Designing a minibinder against an HPt domain

The surface this binder is to cover belongs to an HPt domain-containing protein from Flavobacteriaceae. It is built from helices and mixes charged side chains with histidines, tyrosines and aliphatic residues.

Target sequence: MKEQPTVTEINKICGDNLNYRERLILVIKNELISEVEVYKKNISMENYIECAENVHKLKHKISVLGLEKSYELAVLFEQDLRNSDLKRKNDFDKILKSMLIFTSQL

Starting binder, 93 residues: SSRRRSRRGRSEEEEEEEEEEEIIKALIMAYSIVMSGRRSKRKTRDELEDRGGDYSKVIKRVLEQLESLLQVAEEPVKEKIKLLIEALRELLQ

Structure prediction before any mutation:
Amino acid sequence: MKEQPTVTEINKICGDNLNYRERLILVIKNELISEVEVYKKNISMENYIECAENVHKLKHKISVLGLEKSYELAVLFEQDLRNSDLKRKNDFDKILKSMLIFTSQL
Amino acid sequence: SSRRRSRRGRSEEEEEEEEEEEIIKALIMAYSIVMSGRRSKRKTRDELEDRGGDYSKVIKRVLEQLESLLQVAEEPVKEKIKLLIEALRELLQ
């Protein structure tokens, strides 16, 4: 079975405070959109050190969405980028797409 | 927003919203570091040091941010901040 995003960790953070949960989800949605756009721009400009910084920030969202295997892949991809290596880019981009789809439905 | 132009620049309401947003961002970041450390303290240390920083220095900076924000946080968020602070301190040991 392919790893999928969940709200399990979000729910642990928020407890039963629904208002806070809505605000946390809004922050996650907006930051994810912004950070993915910056990442895509830096990829297209071949600014790979900046891309590694973008991936580092995106790992926080990967973690909060419960994507443990994807987090490990992101750690490796961040290292790849610091060496101008794109071998894990396609797999990482699939993770981002899954996260964007999931968060858009929240 | 540009709609809220005042002589002081911001309303009390806008400042409260910005503080809450900063708390939420700090929680997300702290949560990520804590979860990484529970999986592997050594890998978390290596990752943080690869960014040109000292493992202890990075964690202490996040702790300072959380401790500052604890003063303005309300329950149940305040409890979660306290738990994250405790967990981050364990990672320093």

Every structure here, like every gain, loss or tie, comes from calculation rather than experiment. Each round mutates the best binder so far, called the incumbent. The first incumbent is the starting design, for which no binding position can be reliably modelled.

What do M29R and R39K in the binder's second helix do, together with R51N in a loop?

Result: The set is computed to be unfavorable. Neither version settles on the target, so there are no contacts to explain the difference.

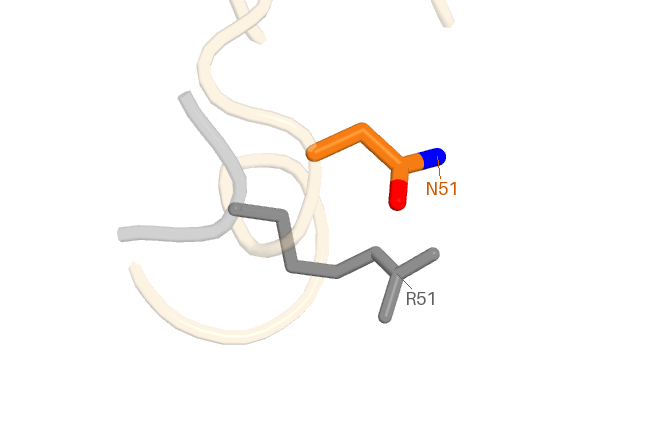
R51N is shown with no target residue near enough to draw; close-ups color old side chains gray, new ones orange and target residues blue. Only one of the repeated predictions is pictured each time, with dashes for its possible hydrogen bonds; a bond that most other predictions lack is treated as absent in the text.

What about M29P, with S40N in the loop after the second helix?

Result: This pair is predicted to improve binding, and it becomes the incumbent. The binder now has a defined position, with its Pro29 against the target's His60, while its Asn40 makes no lasting contact. A compact, rigid ring may suit the histidine, though the two mutations are not tested separately.

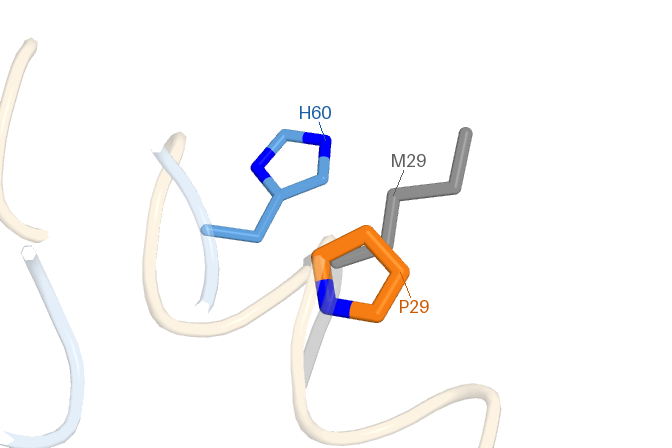
M29P is shown with target His60.

How does E47L, in the third helix, fare?

Result: Predicted binding is impaired. The binder's Glu47 forms a salt bridge with target Lys59 and rests on Val75, although it also lies near the like-charged Glu78. Leucine cannot pair with lysine, which may be why the complex becomes uncertain.

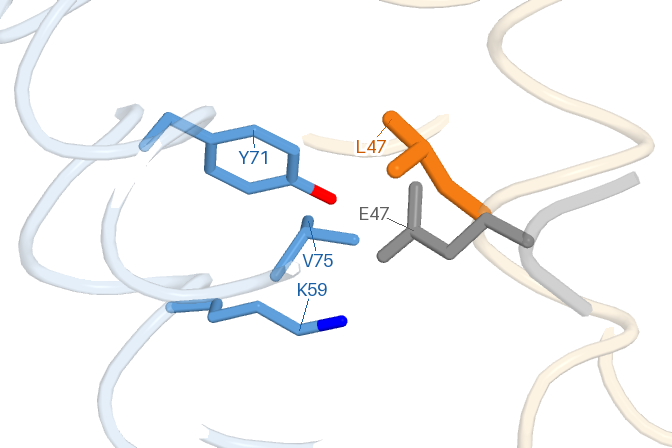
E47L is shown with target Lys59, Tyr71 and Val75.

What follows from E20W and R39H, both in the second helix?

Result: The pair is computed to be strongly unfavorable. In the incumbent, binder Glu20 pairs with target Arg23, and binder Arg39 with target Glu68 and Glu72. The variant has no reliable placement. Tryptophan is uncharged and histidine is short and mostly neutral, so lost charge pairing at either site could be responsible.

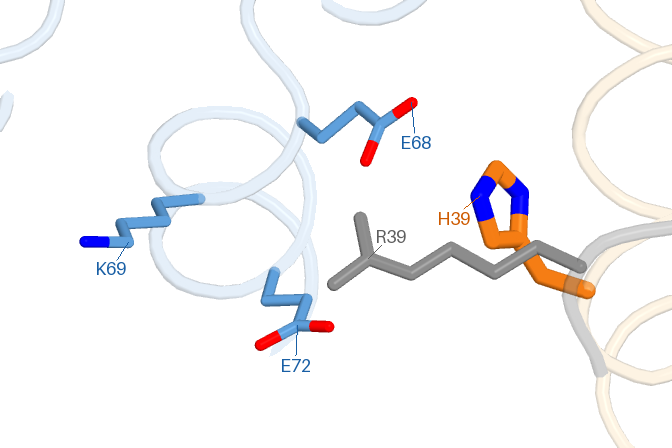
R39H is shown with target Glu68, Lys69 and Glu72.

What happens when S36W, in the second helix, joins E47L and R51N?

Result: The combination is computed to be about neutral, and the incumbent stays. Binder Trp36 lies against target Tyr71, as the serine does. Leu47 and Asn51 make no steady contacts, giving up salt bridges to target Lys59 and Glu78 and a hydrogen bond to His56. Elsewhere, binder Ser32 gains a hydrogen bond to target Ser63, and binder Arg39 pairs with target Glu9 while nearing the like-charged Lys12. Since E47L alone is unfavorable, its companions appear to compensate.

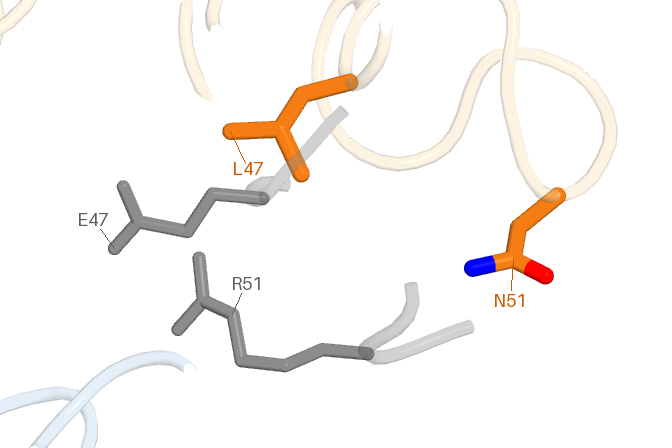
R51N and E47L are shown with no target residue near enough to draw.

How does the binder respond to M35Q and R39Q in the second helix, plus R51Y?

Result: These mutations are predicted to impair binding, and the docking becomes unclear. Binder Met35 only grazes target Glu9 and Ser63, but binder Arg39 pairs with target Glu68 and Glu72, and binder Arg51 with target Glu78. Removing positive charge from this acidic region is a plausible cause, though no single mutation can be blamed.

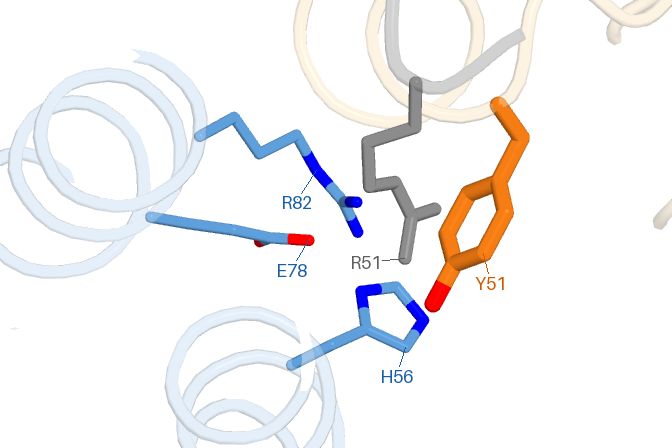
R51Y is shown with target His56, Glu78 and Arg82.

And if R39Q is paired with K25Q, also in the second helix?

Result: The computed effect is unfavorable, with no dependable model of the complex. Binder Lys25 just brushes target Val27 and Glu31, whereas binder Arg39 holds salt bridges that neutral glutamine cannot make. That makes position 39 the likelier culprit, but both mutations remove a positive charge.

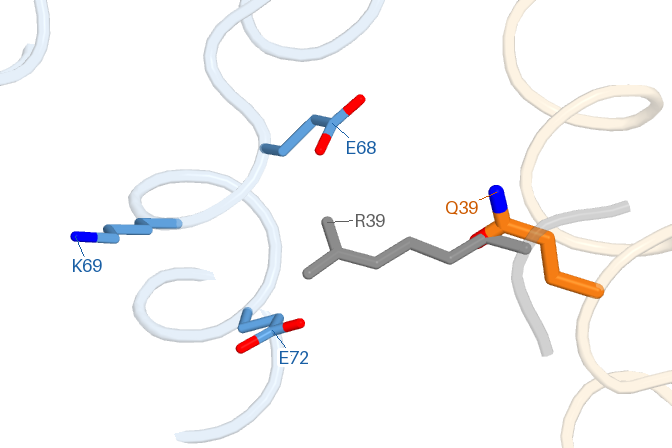
R39Q is shown with target Glu68, Lys69 and Glu72.

What is the effect of I24D and S32Q, along the second helix?

Result: Together they are predicted to impair binding severely, and the binder loses its defined position. Its Ile24 nestles against target Arg23, Leu24 and Val27, a largely greasy patch where aspartate would be costly to bury. Its Ser32 hydrogen-bonds to target His60, and the longer glutamine may not fit there.

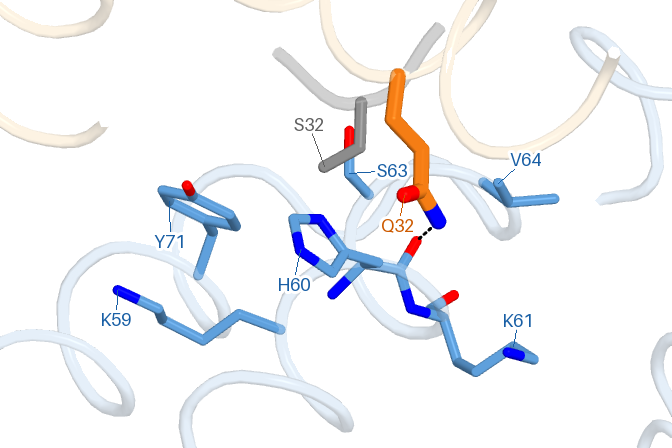
S32Q is shown with target Lys59, His60, Lys61, Ser63, Val64 and Tyr71.

What comes of M35F in the second helix, K43E in the third and D50H in a loop?

Result: The trio is computed to be unfavorable and cannot be placed reliably. The original residues have only glancing contacts: Met35 with target Glu9 and Ser63, Lys43 with target Glu72, and Asp50 with target Gln79. These explain little, although a glutamate at 43 might be repelled by Glu72.

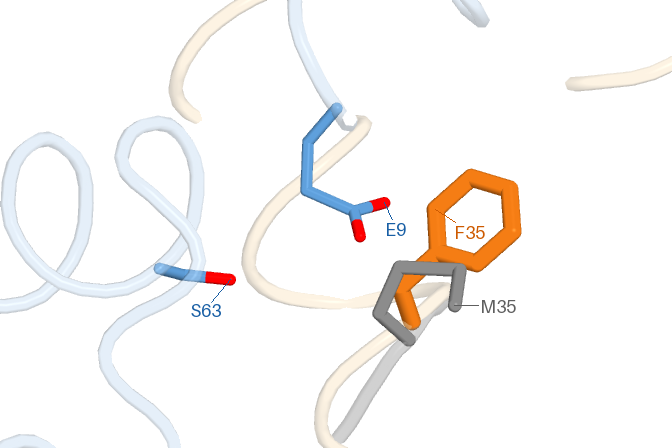
M35F is shown with target Glu9 and Ser63.

What does P29S do on its own?

Result: A large loss in binding is predicted. Binder Pro29 sits against target His60, and with serine there the complex is no longer well defined. This isolates the proline as important, perhaps for its fit against the histidine or for how it shapes the helix backbone.

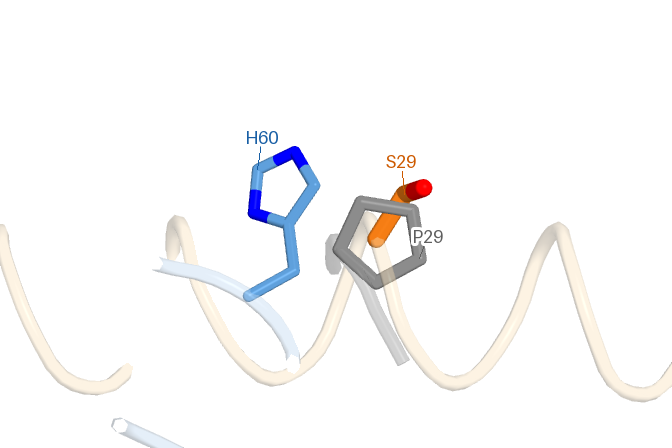
P29S is shown with target His60.

How does the charge reversal K25E turn out?

Result: It is computed to be unfavorable, leaving the binder's position uncertain. Binder Lys25 makes only faint contact with target Val27 and Glu31, but charges act at a distance, so a glutamate here may be pushed away by Glu31.

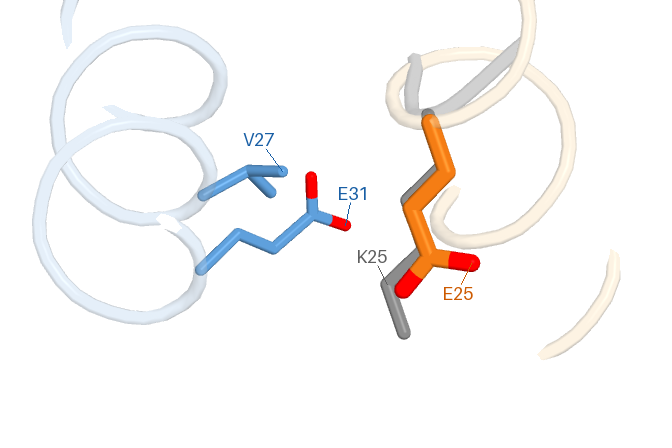
K25E is shown with target Val27 and Glu31.

What about the loop mutation R51Q alone?

Result: R51Q is predicted to improve binding and joins the incumbent. Binder Arg51 hydrogen-bonds to target His56, pairs with Glu78 and lies against Arg82, but it is also close to the positive Lys59. Gln51 merely skims His56, Lys59 and Glu78.

Elsewhere, binder Tyr31 moves its hydrogen bond from target Glu9 to Tyr20, binder Ser32 gains one to target Ser63, and binder Lys25 settles on target Glu31, while binder Ile28 leaves target Val64. Relief of repulsion may outweigh the lost contacts. Asparagine and tyrosine also remove the charge without a gain, but they are tested only alongside other mutations.

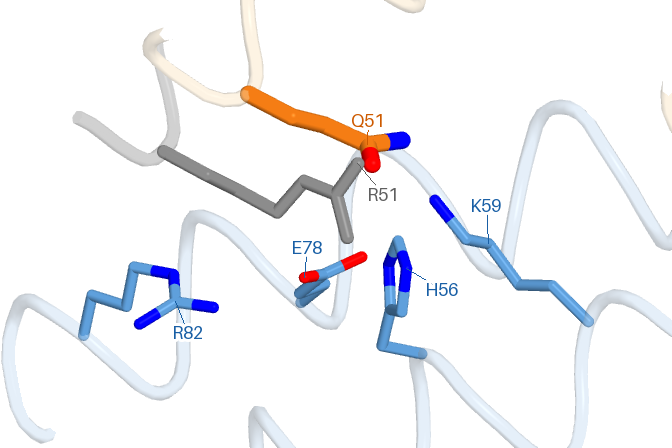
R51Q is shown with target His56, Lys59, Glu78 and Arg82.

What do E20D and D54R, the latter in the fourth helix, do together?

Result: The computed outcome is strongly unfavorable. Binder Asp20 grazes target Arg23, much as Glu20 does in this incumbent. Binder Asp54 has no lasting contact, while Arg54 comes near target Arg82 with no acidic partner, which may be costly. Binder Met35 also loses its packing on target Glu9 and Ile13, and binder Tyr31 switches from target Tyr20 back to Glu9.

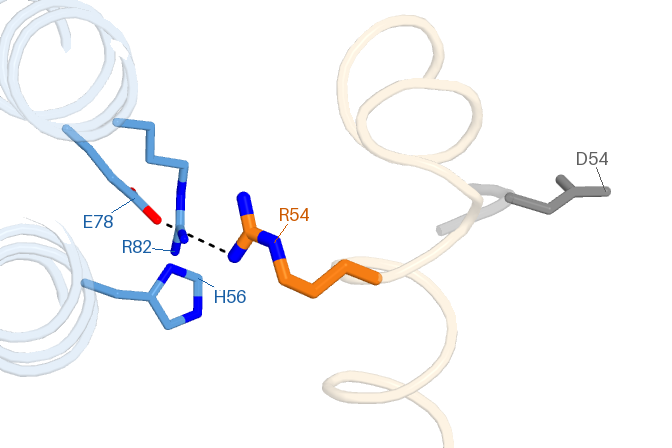
D54R is shown with target His56, Glu78 and Arg82.

How do K43P and P76A, the latter in the fifth helix, compare with the incumbent?

Result: They are predicted to impair binding greatly, and no clear docking remains. Binder Lys43 now forms a salt bridge with target Glu72, and binder Pro76 rests on target Asn17 and Tyr20. Proline at 43 could distort the third helix as well as removing the charge, and alanine at 76 offers less surface for packing.

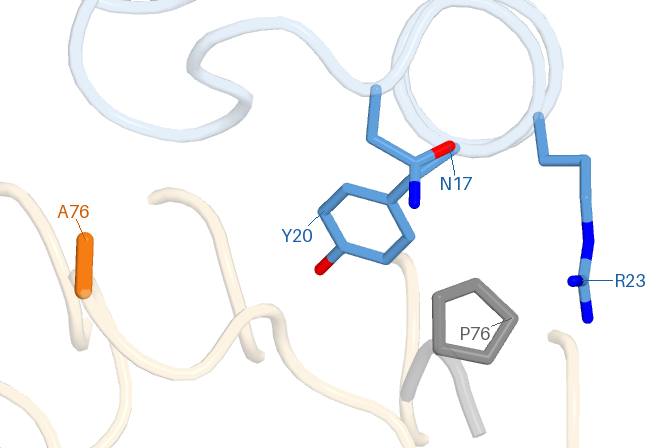
P76A is shown with target Asn17, Tyr20 and Arg23.

What happens with P29V, Y31F and S32P, clustered in the second helix?

Result: This set is computed to be highly unfavorable, with no trustworthy placement. In the incumbent, Pro29 contacts target His60, Tyr31 packs on target Ile13 and hydrogen-bonds to Tyr20, and Ser32 hydrogen-bonds to target His60 and Ser63. Both hydroxyl groups disappear and the proline moves along the helix; any of these changes could account for the loss.

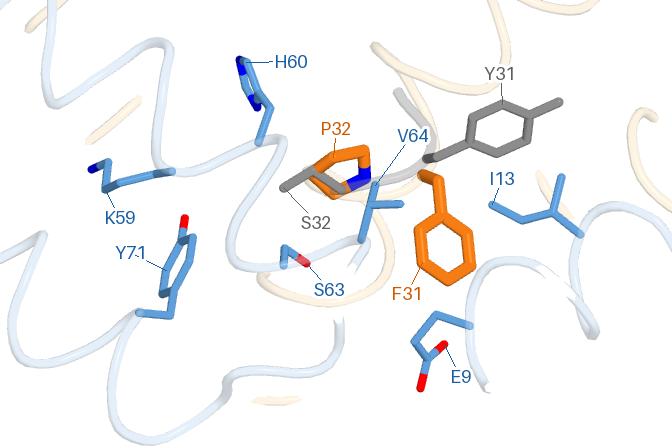
S32P and Y31F are shown with target Glu9, Ile13, Lys59, His60, Ser63, Val64 and Tyr71.

What does D54R do by itself?

Result: Alone, it is predicted to impair binding. Neither residue at 54 holds a steady contact, yet the binder shifts. Its Ile24 leaves target Val27, and its Tyr31 and Ser32 lose hydrogen bonds to target Tyr20 and Ser63. New contacts, from binder Glu20 to target Tyr20 and from binder Ile28 to target Ile28 and Val64, apparently do not compensate. The contacts do not reveal why it moves.

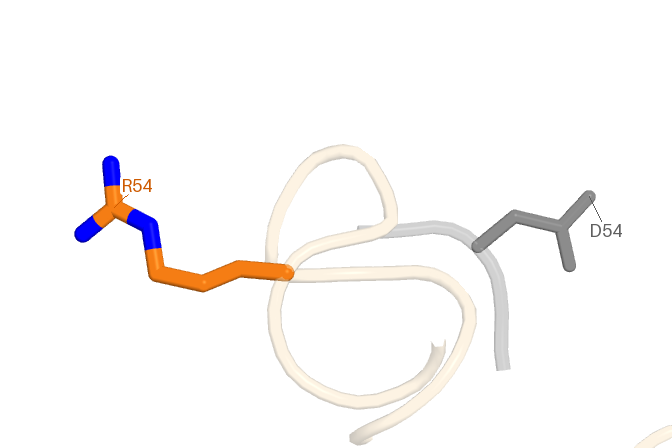
D54R is shown with no target residue near enough to draw.

And what if D54R comes with S36M and K43L?

Result: The combination is predicted to improve binding greatly and becomes the incumbent. Binder Ser36 only grazes target Ser63, whereas Met36 packs on both Ser63 and Tyr71. Binder Leu43 trades the lysine's salt bridge with target Glu72 for packing on Tyr71, Glu72 and Val75. Binder Arg54 now pairs with target Glu78 and lies along Arg82, despite their shared charge. Elsewhere, binder Tyr31 returns from target Tyr20 to Glu9.

Because D54R alone is unfavorable, the gain depends on one or both of its companions. Their nonpolar side chains may anchor the binder around target Tyr71 so that the arginine finds a partner.

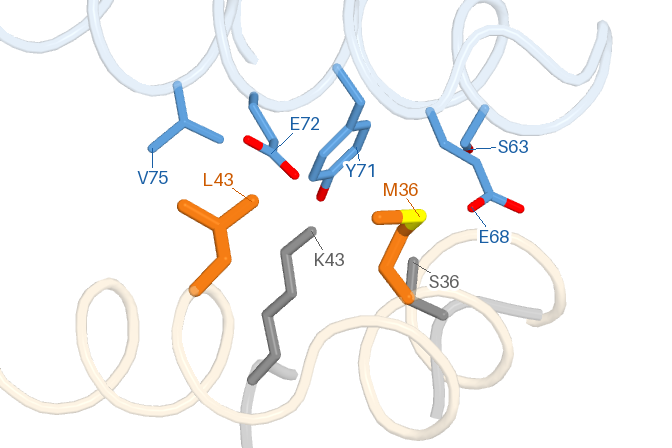
K43L and S36M are shown with target Ser63, Glu68, Tyr71, Glu72 and Val75.

The best design overall carries M29P, S36M, S40N, K43L, R51Q and D54R. It is computed to be far more favorable than the start, with a confidently modelled interface.

Final binder: SSRRRSRRGRSEEEEEEEEEEEIIKALIPAYSIVMMGRRNKRLTRDELEDQGGRYSKVIKRVLEQLESLLQVAEEPVKEKIKLLIEALRELLQ

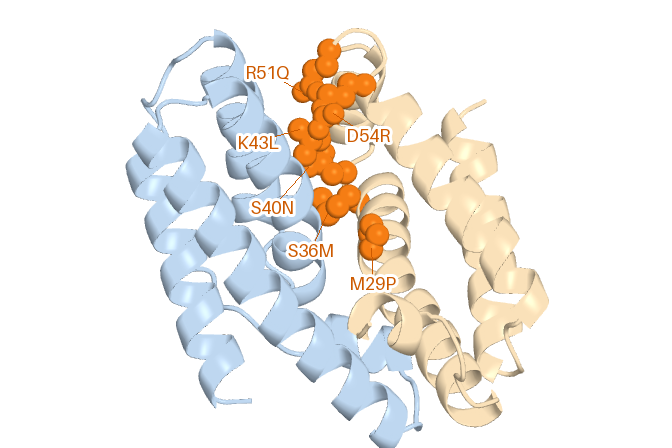
The final complex shows the target in pale blue, the binder in pale orange and side chains that differ from the start as orange spheres.

For this target, the predictions favor a binder whose second helix carries most of the interface. Around target His60, that means proline at binder position 29, a small hydrogen-bonding serine at 32, and isoleucines at 28 and 33. Nonpolar Ile24 and Leu27 cover the patch formed by target Tyr20, Leu24 and Val27, and binder Tyr31 meets target Glu9 and Ile13. Methionine at 36 and leucine at 43, tested only in combination, cover target Tyr71, with the leucine extending to Val75.

Around this core, the models favor complementary charges: binder Glu20 with target Arg23, binder Arg39 with target Glu9 and Glu68, and binder Glu47 with target Lys59. Neutral glutamine is preferred to arginine at 51, and arginine at 54 appears in a gain only alongside the nonpolar pair, where it reaches target Glu78.

The clearest things to avoid, by these predictions, are serine at 29, an acid at 25, and E47L or D54R alone. Mutations tested only in groups also argue, less firmly, against charge at 24, glutamine or proline at 32, proline at 43 and replacing Arg39.